A lysine on a helix of the target stood out at this site, holding a binder loop by hydrogen bonds to its backbone. The target was a protein-glutamate methylesterase from Bacteroidota, possibly a single domain of it, and the binder was an 80-residue miniprotein.

Target sequence: MKNSSKTDKSEKKSRIVVIGTSAGGVSALKKLIGQLPKAFPLPVMVVRHISPDATGNVLLDELNKLDTLKCQHAKSGNNLKPANLYLAPSDHHLLIGEDLKMLVTKGAHENRSRPAIDPLFRSAAVAYGSGVIGILLTGYLDDGTSGMHAIKTCGGICIVQDPNEAEYPDMPR

Starting binder: MRLVEIAPDPAFERRVGNLLVRIFEVNDGGYALLVISRDERNNALIVARDLDEAVARIRDPEARRQVRRVVEEYRRRRRR

Structure prediction before any mutation:
Amino acid sequence: MKNSSKTDKSEKKSRIVVIGTSAGGVSALKKLIGQLPKAFPLPVMVVRHISPDATGNVLLDELNKLDTLKCQHAKSGNNLKPANLYLAPSDHHLLIGEDLKMLVTKGAHENRSRPAIDPLFRSAAVAYGSGVIGILLTGYLDDGTSGMHAIKTCGGICIVQDPNEAEYPDMPR
Amino acid sequence: MRLVEIAPDPAFERRVGNLLVRIFEVNDGGYALLVISRDERNNALIVARDLDEAVARIRDPEARRQVRRVVEEYRRRRRR
Repeated sequence: MKNSSKTDKSEKKSRIVVIGTSAGGVSALKKLIGQLPKAFPLPVMVVRHISPDATGNVLLDELNKLDTLKCQHAKSGNNLKPANLYLAPSDHHLLIGEDLKMLVTKGAHENRSRPAIDPLFRSAAVAYGSGVIGILLTGYLDDGTSGMHAIKTCGGICIVQDPNEAEYPDMPR
Repeated sequence: MRLVEIAPDPAFERRVGNLLVRIFEVNDGGYALLVISRDERNNALIVARDLDEAVARIRDPEARRQVRRVVEEYRRRRRR
């Protein structure tokens, strides 16, 4: 009997990394992504606060130069792939649906922002439950707090950048 | 850049006024202070080595006073 084309991961918990950062957190994001191992086994979704007038293409170019993940803007209806990073486009929210596909919407502003971190983190908690790894790259954000609470409540892993311990071991170049 | 993991369960939690306050230990001996407000204006997630430092970073004076009371209650219970 030949092997079927069934998904071999149907019995494993799926995992996902979701990252939120302020506009000022780009340096930390680049350092984090640059330190990932080759063939990083998880998809990564990112919300960064950005002006609706900006495209985010500069950030994507910089992340792609790190040569660790394939980085692109998220598109509605697409599947999440390991070793790929999906950036919320400017002036849109990024969510993940219960069908585990990305959703990019022009829903109302949240926390005075679009994209906002909370919609991504809350939808990830619903869709992936305890499989979510949530990362906030600043130690104090109004946006992202409710979403991180949801991730924690669903049993996900919650990671926060410590601003007082960010003595910048990478800082001087 | 230093990243810390927040413990699975809070070491202490309390509702005070319109706030839910949760205190977590983090993996390097510090704390994460999680504040959720009903009016959504005082949400905060603050990591610090010292809870007094974390409380000081709360910008709204009334929320800061309420959270300070929770931290003091937590410290009293730890001493027993």

All structures and binding outcomes here were computed predictions, with nothing measured.

That lysine, target K152, shared its helix with T145, M148 and H149, a surface covered by binder R22, F24, L34, I36, N43 and L45. Alongside, the binder's N-terminal segment followed a target strand, with R2, V4 and I6 pairing backbone to backbone with target D162, V160 and C158. Each mutant was made from, and compared with, the best design so far, called the reference.

## Mutant 1: L3I, E5D, L45V

Together, L3I, E5D and L45V were predicted to weaken binding greatly. Binder L3 had rested on target I159 and Q161, E5 on I157, and L45 on T145, M148 and V160. The mutant could not be placed reliably. Although conservative, these replacements shortened or rebranched the side chains and may have spoiled their fit.

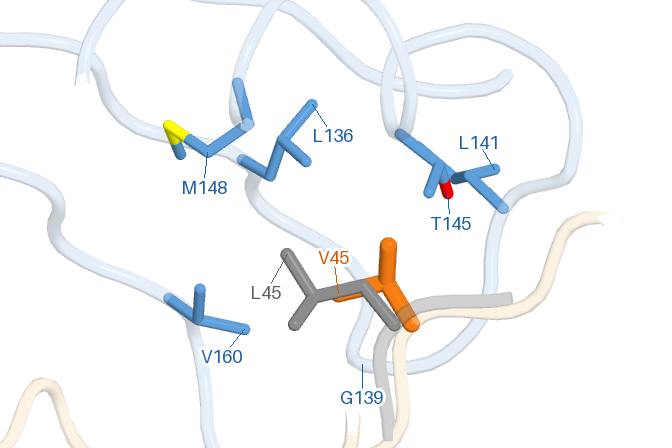
L45V laid onto the reference pose near target T145, M148 and V160, with the old side chain gray, the new one orange and target residues blue. In every panel, a dashed line is a polar contact in that particular model; a bond that most other predictions lack is treated as absent in the text.

## Mutant 2: L34M, I36L, A44S

With L34M, I36L and A44S, computed binding went up, and all three were carried forward. Binder M34 kept the contact with target H149 and added M148, while L36 added target S146 to T145 and H149. Binder R22 also settled against H149, whereas S44 gave up target Y140 and only grazed T145. Fuller coverage of the helix was a plausible cause, though no replacement was tested alone.

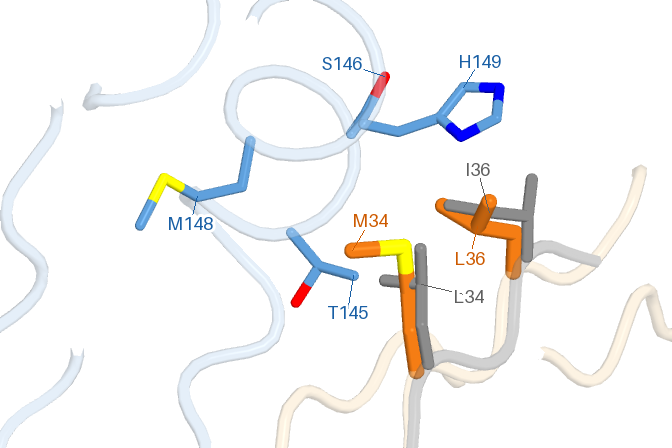
I36L and L34M beside target T145, S146, M148 and H149.

## Mutant 3: I6Q, L36E, L45M

The predicted effect of I6Q, L36E and L45M was strongly negative. Binder I6 had lain against target K152, C158 and V160, with L36 and L45 on the helix. No dependable pose emerged, perhaps because an amide and a carboxylate were costly to bury where hydrocarbon had been.

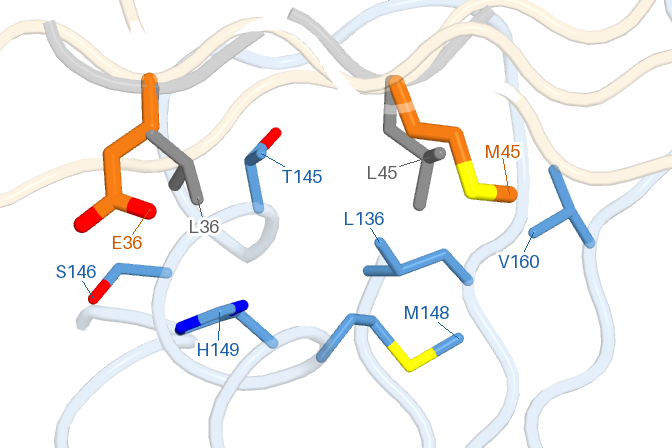
L45M and L36E laid onto the reference pose near target T145, M148, H149 and V160.

## Mutant 4: E5D, N43D, R57L

Computed binding went down with E5D, N43D and R57L. The shorter binder D5 scarcely reached target I157, and D43, replacing an asparagine that leaned on target T145, sat near the like charge of target D118. Binder L57 found target Y168 and M171, but M34 and L45 both lost target M148. Repulsion and looser packing may have outweighed the gains.

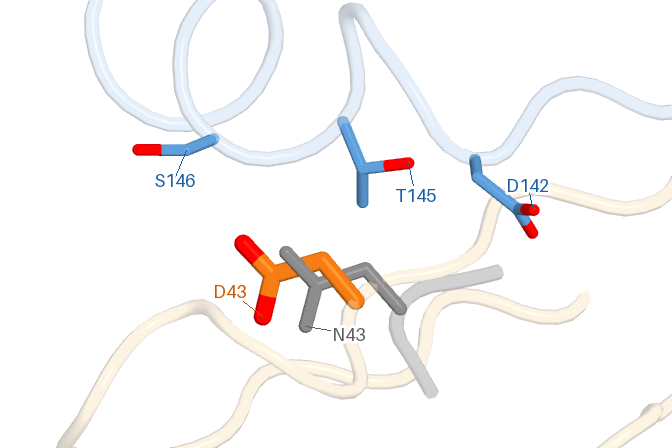
N43D near target D142, T145 and S146.

## Mutant 5: V47P

V47P was predicted to be harmless, leaving binding about the same, and was not kept. The binder's valine had contacted target V160; proline retained that, added G139 and P163, and made a backbone hydrogen bond to Y168. Proline often disturbs a strand, and such a cost may have offset the extra contacts.

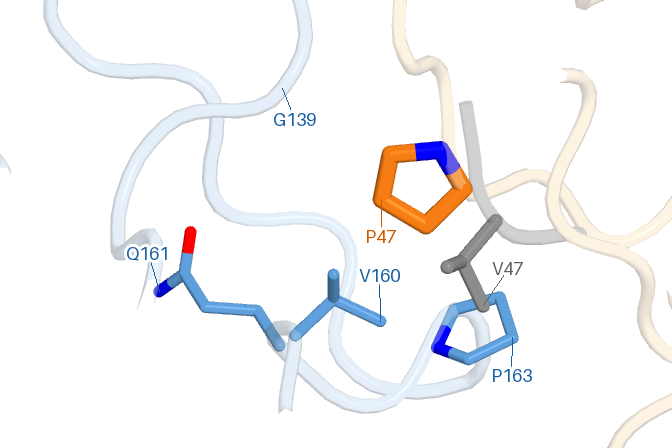
V47P among target G139, V160, Q161 and P163.

## Mutant 6: L36V, N43G, L45F

Combining L36V, N43G and L45F was predicted to be very harmful. Binder V36 retained target H149 but lost T145 and S146, and G43 only brushed the surface. Binder F45 reached target L136 and formed a backbone hydrogen bond with L141, yet left M148. Uncovering the helix probably cost more than the new contacts returned.

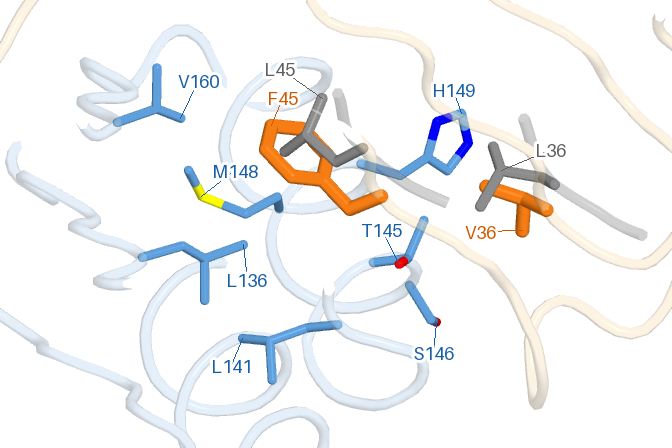
L45F and L36V with target L136, L141, T145, M148 and H149.

## Mutant 7: A11L

A11L was predicted to strengthen binding, and this mutant became the reference. Neither alanine nor leucine, on the binder's second strand, made lasting contact with the target, so the contacts did not explain the gain. Leucine may have steadied the binder's own sheet.

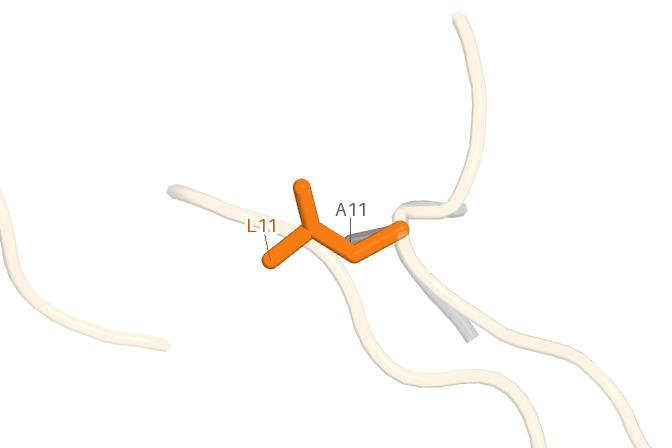
A11L, with no target residue close enough to be drawn.

## Mutant 8: V4Y, M34S, R57W

V4Y, M34S and R57W had a negative predicted effect. Binder Y4 preserved the backbone pairing with target V160 and touched D162, while W57 spread over target Y140, P163 and P169. However, the small, polar S34 let go of target M148 and H149, and binder R2 lost its packing against D162. Gains at the rim apparently could not repay those losses.

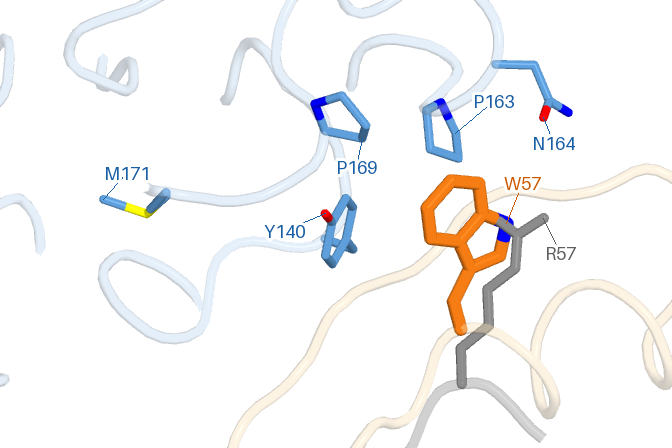
R57W beside target Y140, P163 and P169.

## Mutant 9: R2F, F24H, N43L

Computed binding fell steeply with R2F, F24H and N43L. In the reference, binder R2 formed a salt bridge with target D162, F24 lay against K152, and N43 met D142 and T145. The mutant had no trustworthy pose. Removing the arginine's charge was one possible cause, inseparable from the other replacements.

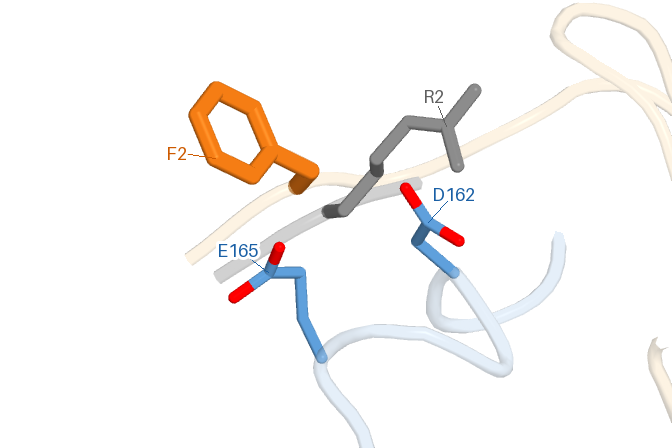
R2F near target D162 and E165.

## Mutant 10: M34Y

On its own, M34Y was predicted to weaken binding severely. Tyrosine, on the binder's fourth strand, contacted target M148 and H149 as methionine had, but neighboring binder L36 lost target S146. That small change hardly explained so large a drop; a rigid ring may have fitted poorly where a flexible chain could adapt.

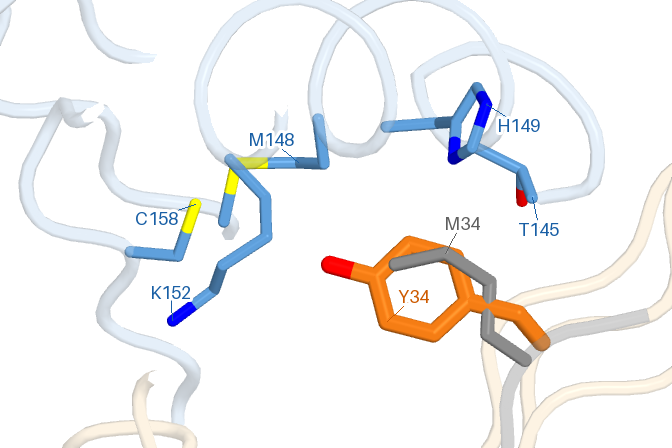
M34Y against target M148, H149 and K152.

## Mutant 11: L3Y, R22N, S44Y

The set L3Y, R22N and S44Y was predicted to be highly harmful. Binder Y3 added target L137 to I159 and Q161, but binder M1 came away from target K31 and L32, suggesting that the ring displaced the terminus. The shorter N22 lost arginine's hydrogen bond and packing with target H149. Binder Y44, like serine, merely skimmed target T145.

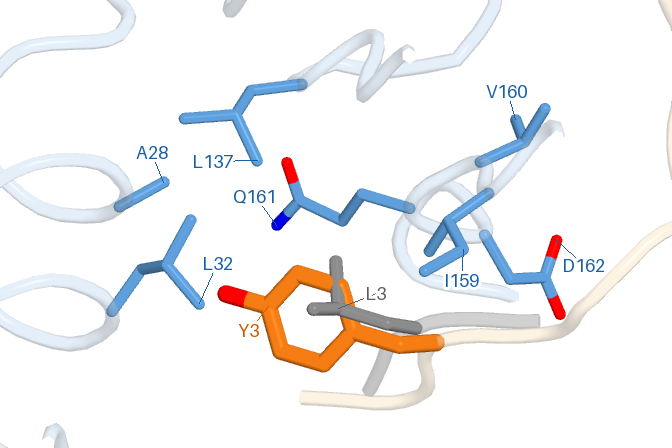
L3Y among target L32, L137, I159 and Q161.

## Mutant 12: L3S, M34D, E40L

L3S, M34D and E40L sent computed binding far down, and no convincing complex was modelled. Binder E40 had hardly reached target N111, so the likelier causes were the small polar groups replacing L3, against target I159 and Q161, and M34, against target M148 and H149.

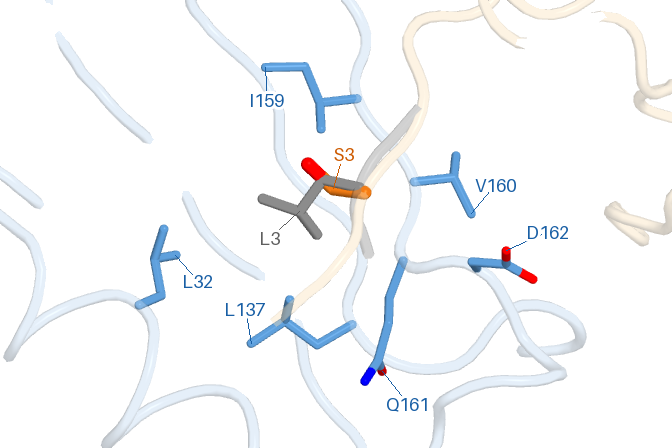
L3S near target I159, V160 and Q161.

## Mutant 13: E62R

The predicted effect of E62R was neutral, and the reference stood. Neither side chain, on the binder's second helix, engaged the target steadily, which probably explained why a charge reversal mattered so little.

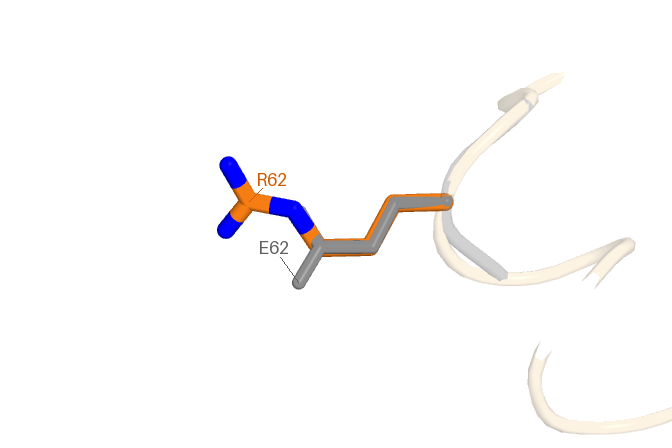
E62R, with no target residue near enough to show.

## Mutant 14: F12L

F12L left computed binding essentially unchanged and was not carried forward. This position on the binder's second strand had no persistent target contact before or after. A hydrogen bond appeared between binder E53 and target N164, without evident benefit.

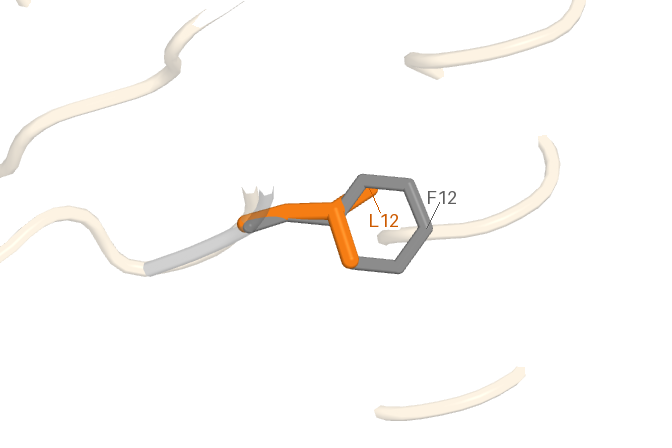
F12L, with no target residue within drawing range.

## Mutant 15: N43I

N43I alone had a strongly negative predicted effect. Binder N43 had touched target T145 and made a backbone hydrogen bond to D142. Isoleucine bonded through its backbone to T145 instead and contacted target S146, which binder L36 lost. Asparagine adopts loop conformations that a beta-branched residue resists, so the loop may have been distorted.

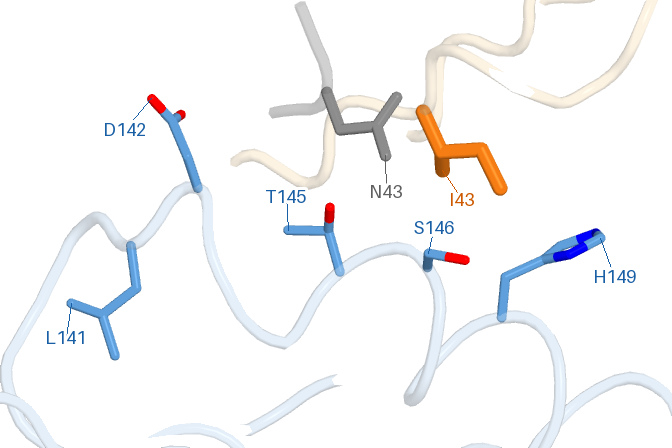
N43I beside target D142, T145 and S146.

## Mutant 16: L45E

L45E was predicted to weaken binding sharply. On the binder's fifth strand, glutamate kept leucine's contacts with target T145 and M148, including the backbone hydrogen bond to T145. The contacts thus offered no explanation, but burying a charge in these largely nonpolar surroundings was a likely penalty.

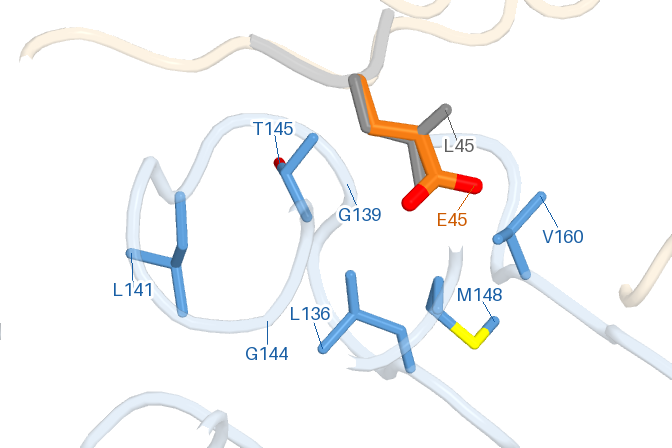
L45E among target L136, L141, T145, M148 and V160.

## Mutant 17: A7Y

Computed binding dropped a long way with A7Y, and the pose shifted. Binder A7 had hydrogen-bonded to target K152 through its backbone, whereas tyrosine lay against the lysine. Binder I6 lost its own bond to K152 and its packing with K152 and C158. A new salt bridge from binder E5 to K152, and contacts from P8 to target M148 and H149, apparently could not replace the original grip.

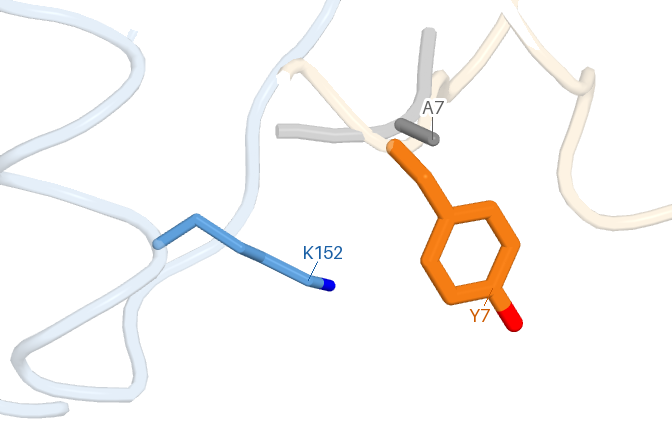
A7Y beside target K152, with the old binder laid onto the new pose.

## Mutant 18: R2F, P8W, L45M

R2F, P8W and L45M together were predicted to be very harmful, and the mutant found no reliable placement. Phenylalanine could not supply binder R2's salt bridge to target D162, tryptophan added bulk where P8 had just grazed target K152, and methionine altered the side chain facing target T145 and M148. Any of these could have contributed.

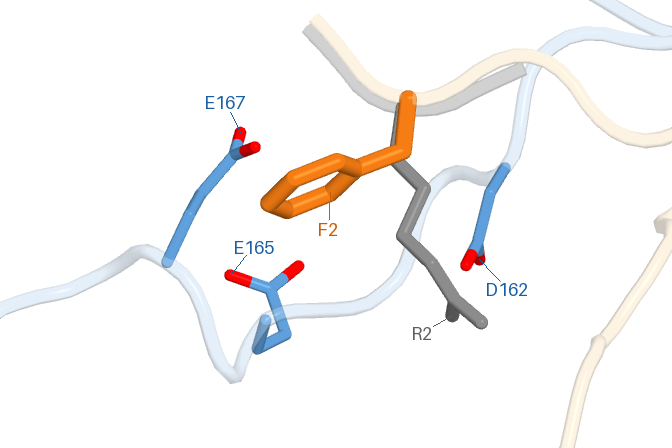
R2F with target D162, E165 and E167.

## What the target wanted

The best design was mutant 7, carrying A11L, L34M, I36L and A44S. Its interface was modelled with confidence, and its predicted binding was far better than the starting binder's.

Final binder: MRLVEIAPDPLFERRVGNLLVRIFEVNDGGYALMVLSRDERNNSLIVARDLDEAVARIRDPEARRQVRRVVEEYRRRRRR

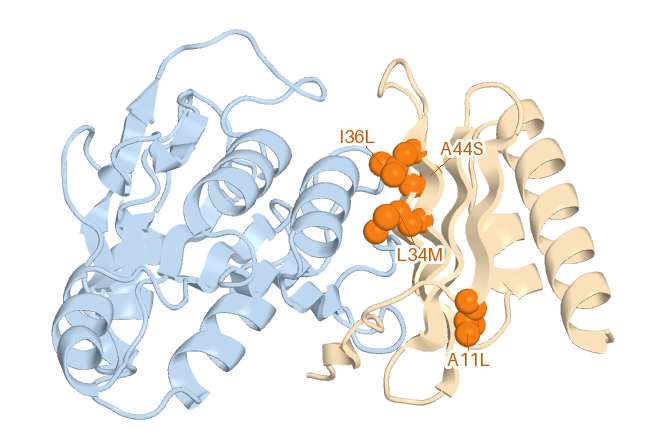
The final complex, with the target pale blue, the binder pale orange and side chains differing from the start as orange spheres.

Along the target strand, the predictions favored intact backbone pairing through binder positions 2, 4 and 6, with arginine at 2 facing target D162 and aliphatic side chains at 3 and 6, although those side-chain preferences came from combined replacements. At binder position 7, they preferred alanine to tyrosine, leaving the loop backbone available to target K152.

Over the target helix, they favored a binder with flexible methionine at 34, leucines at 36 and 45, asparagine at 43, and arginine at 22 reaching target H149. Away from the interface, leucine at 11 was predicted to be helpful. The clearest things to avoid were tyrosine at 7 or 34, isoleucine at 43 and a negative charge at 45. Extra contacts at the rim never made up, in computed binding, for a loosened hold on the helix.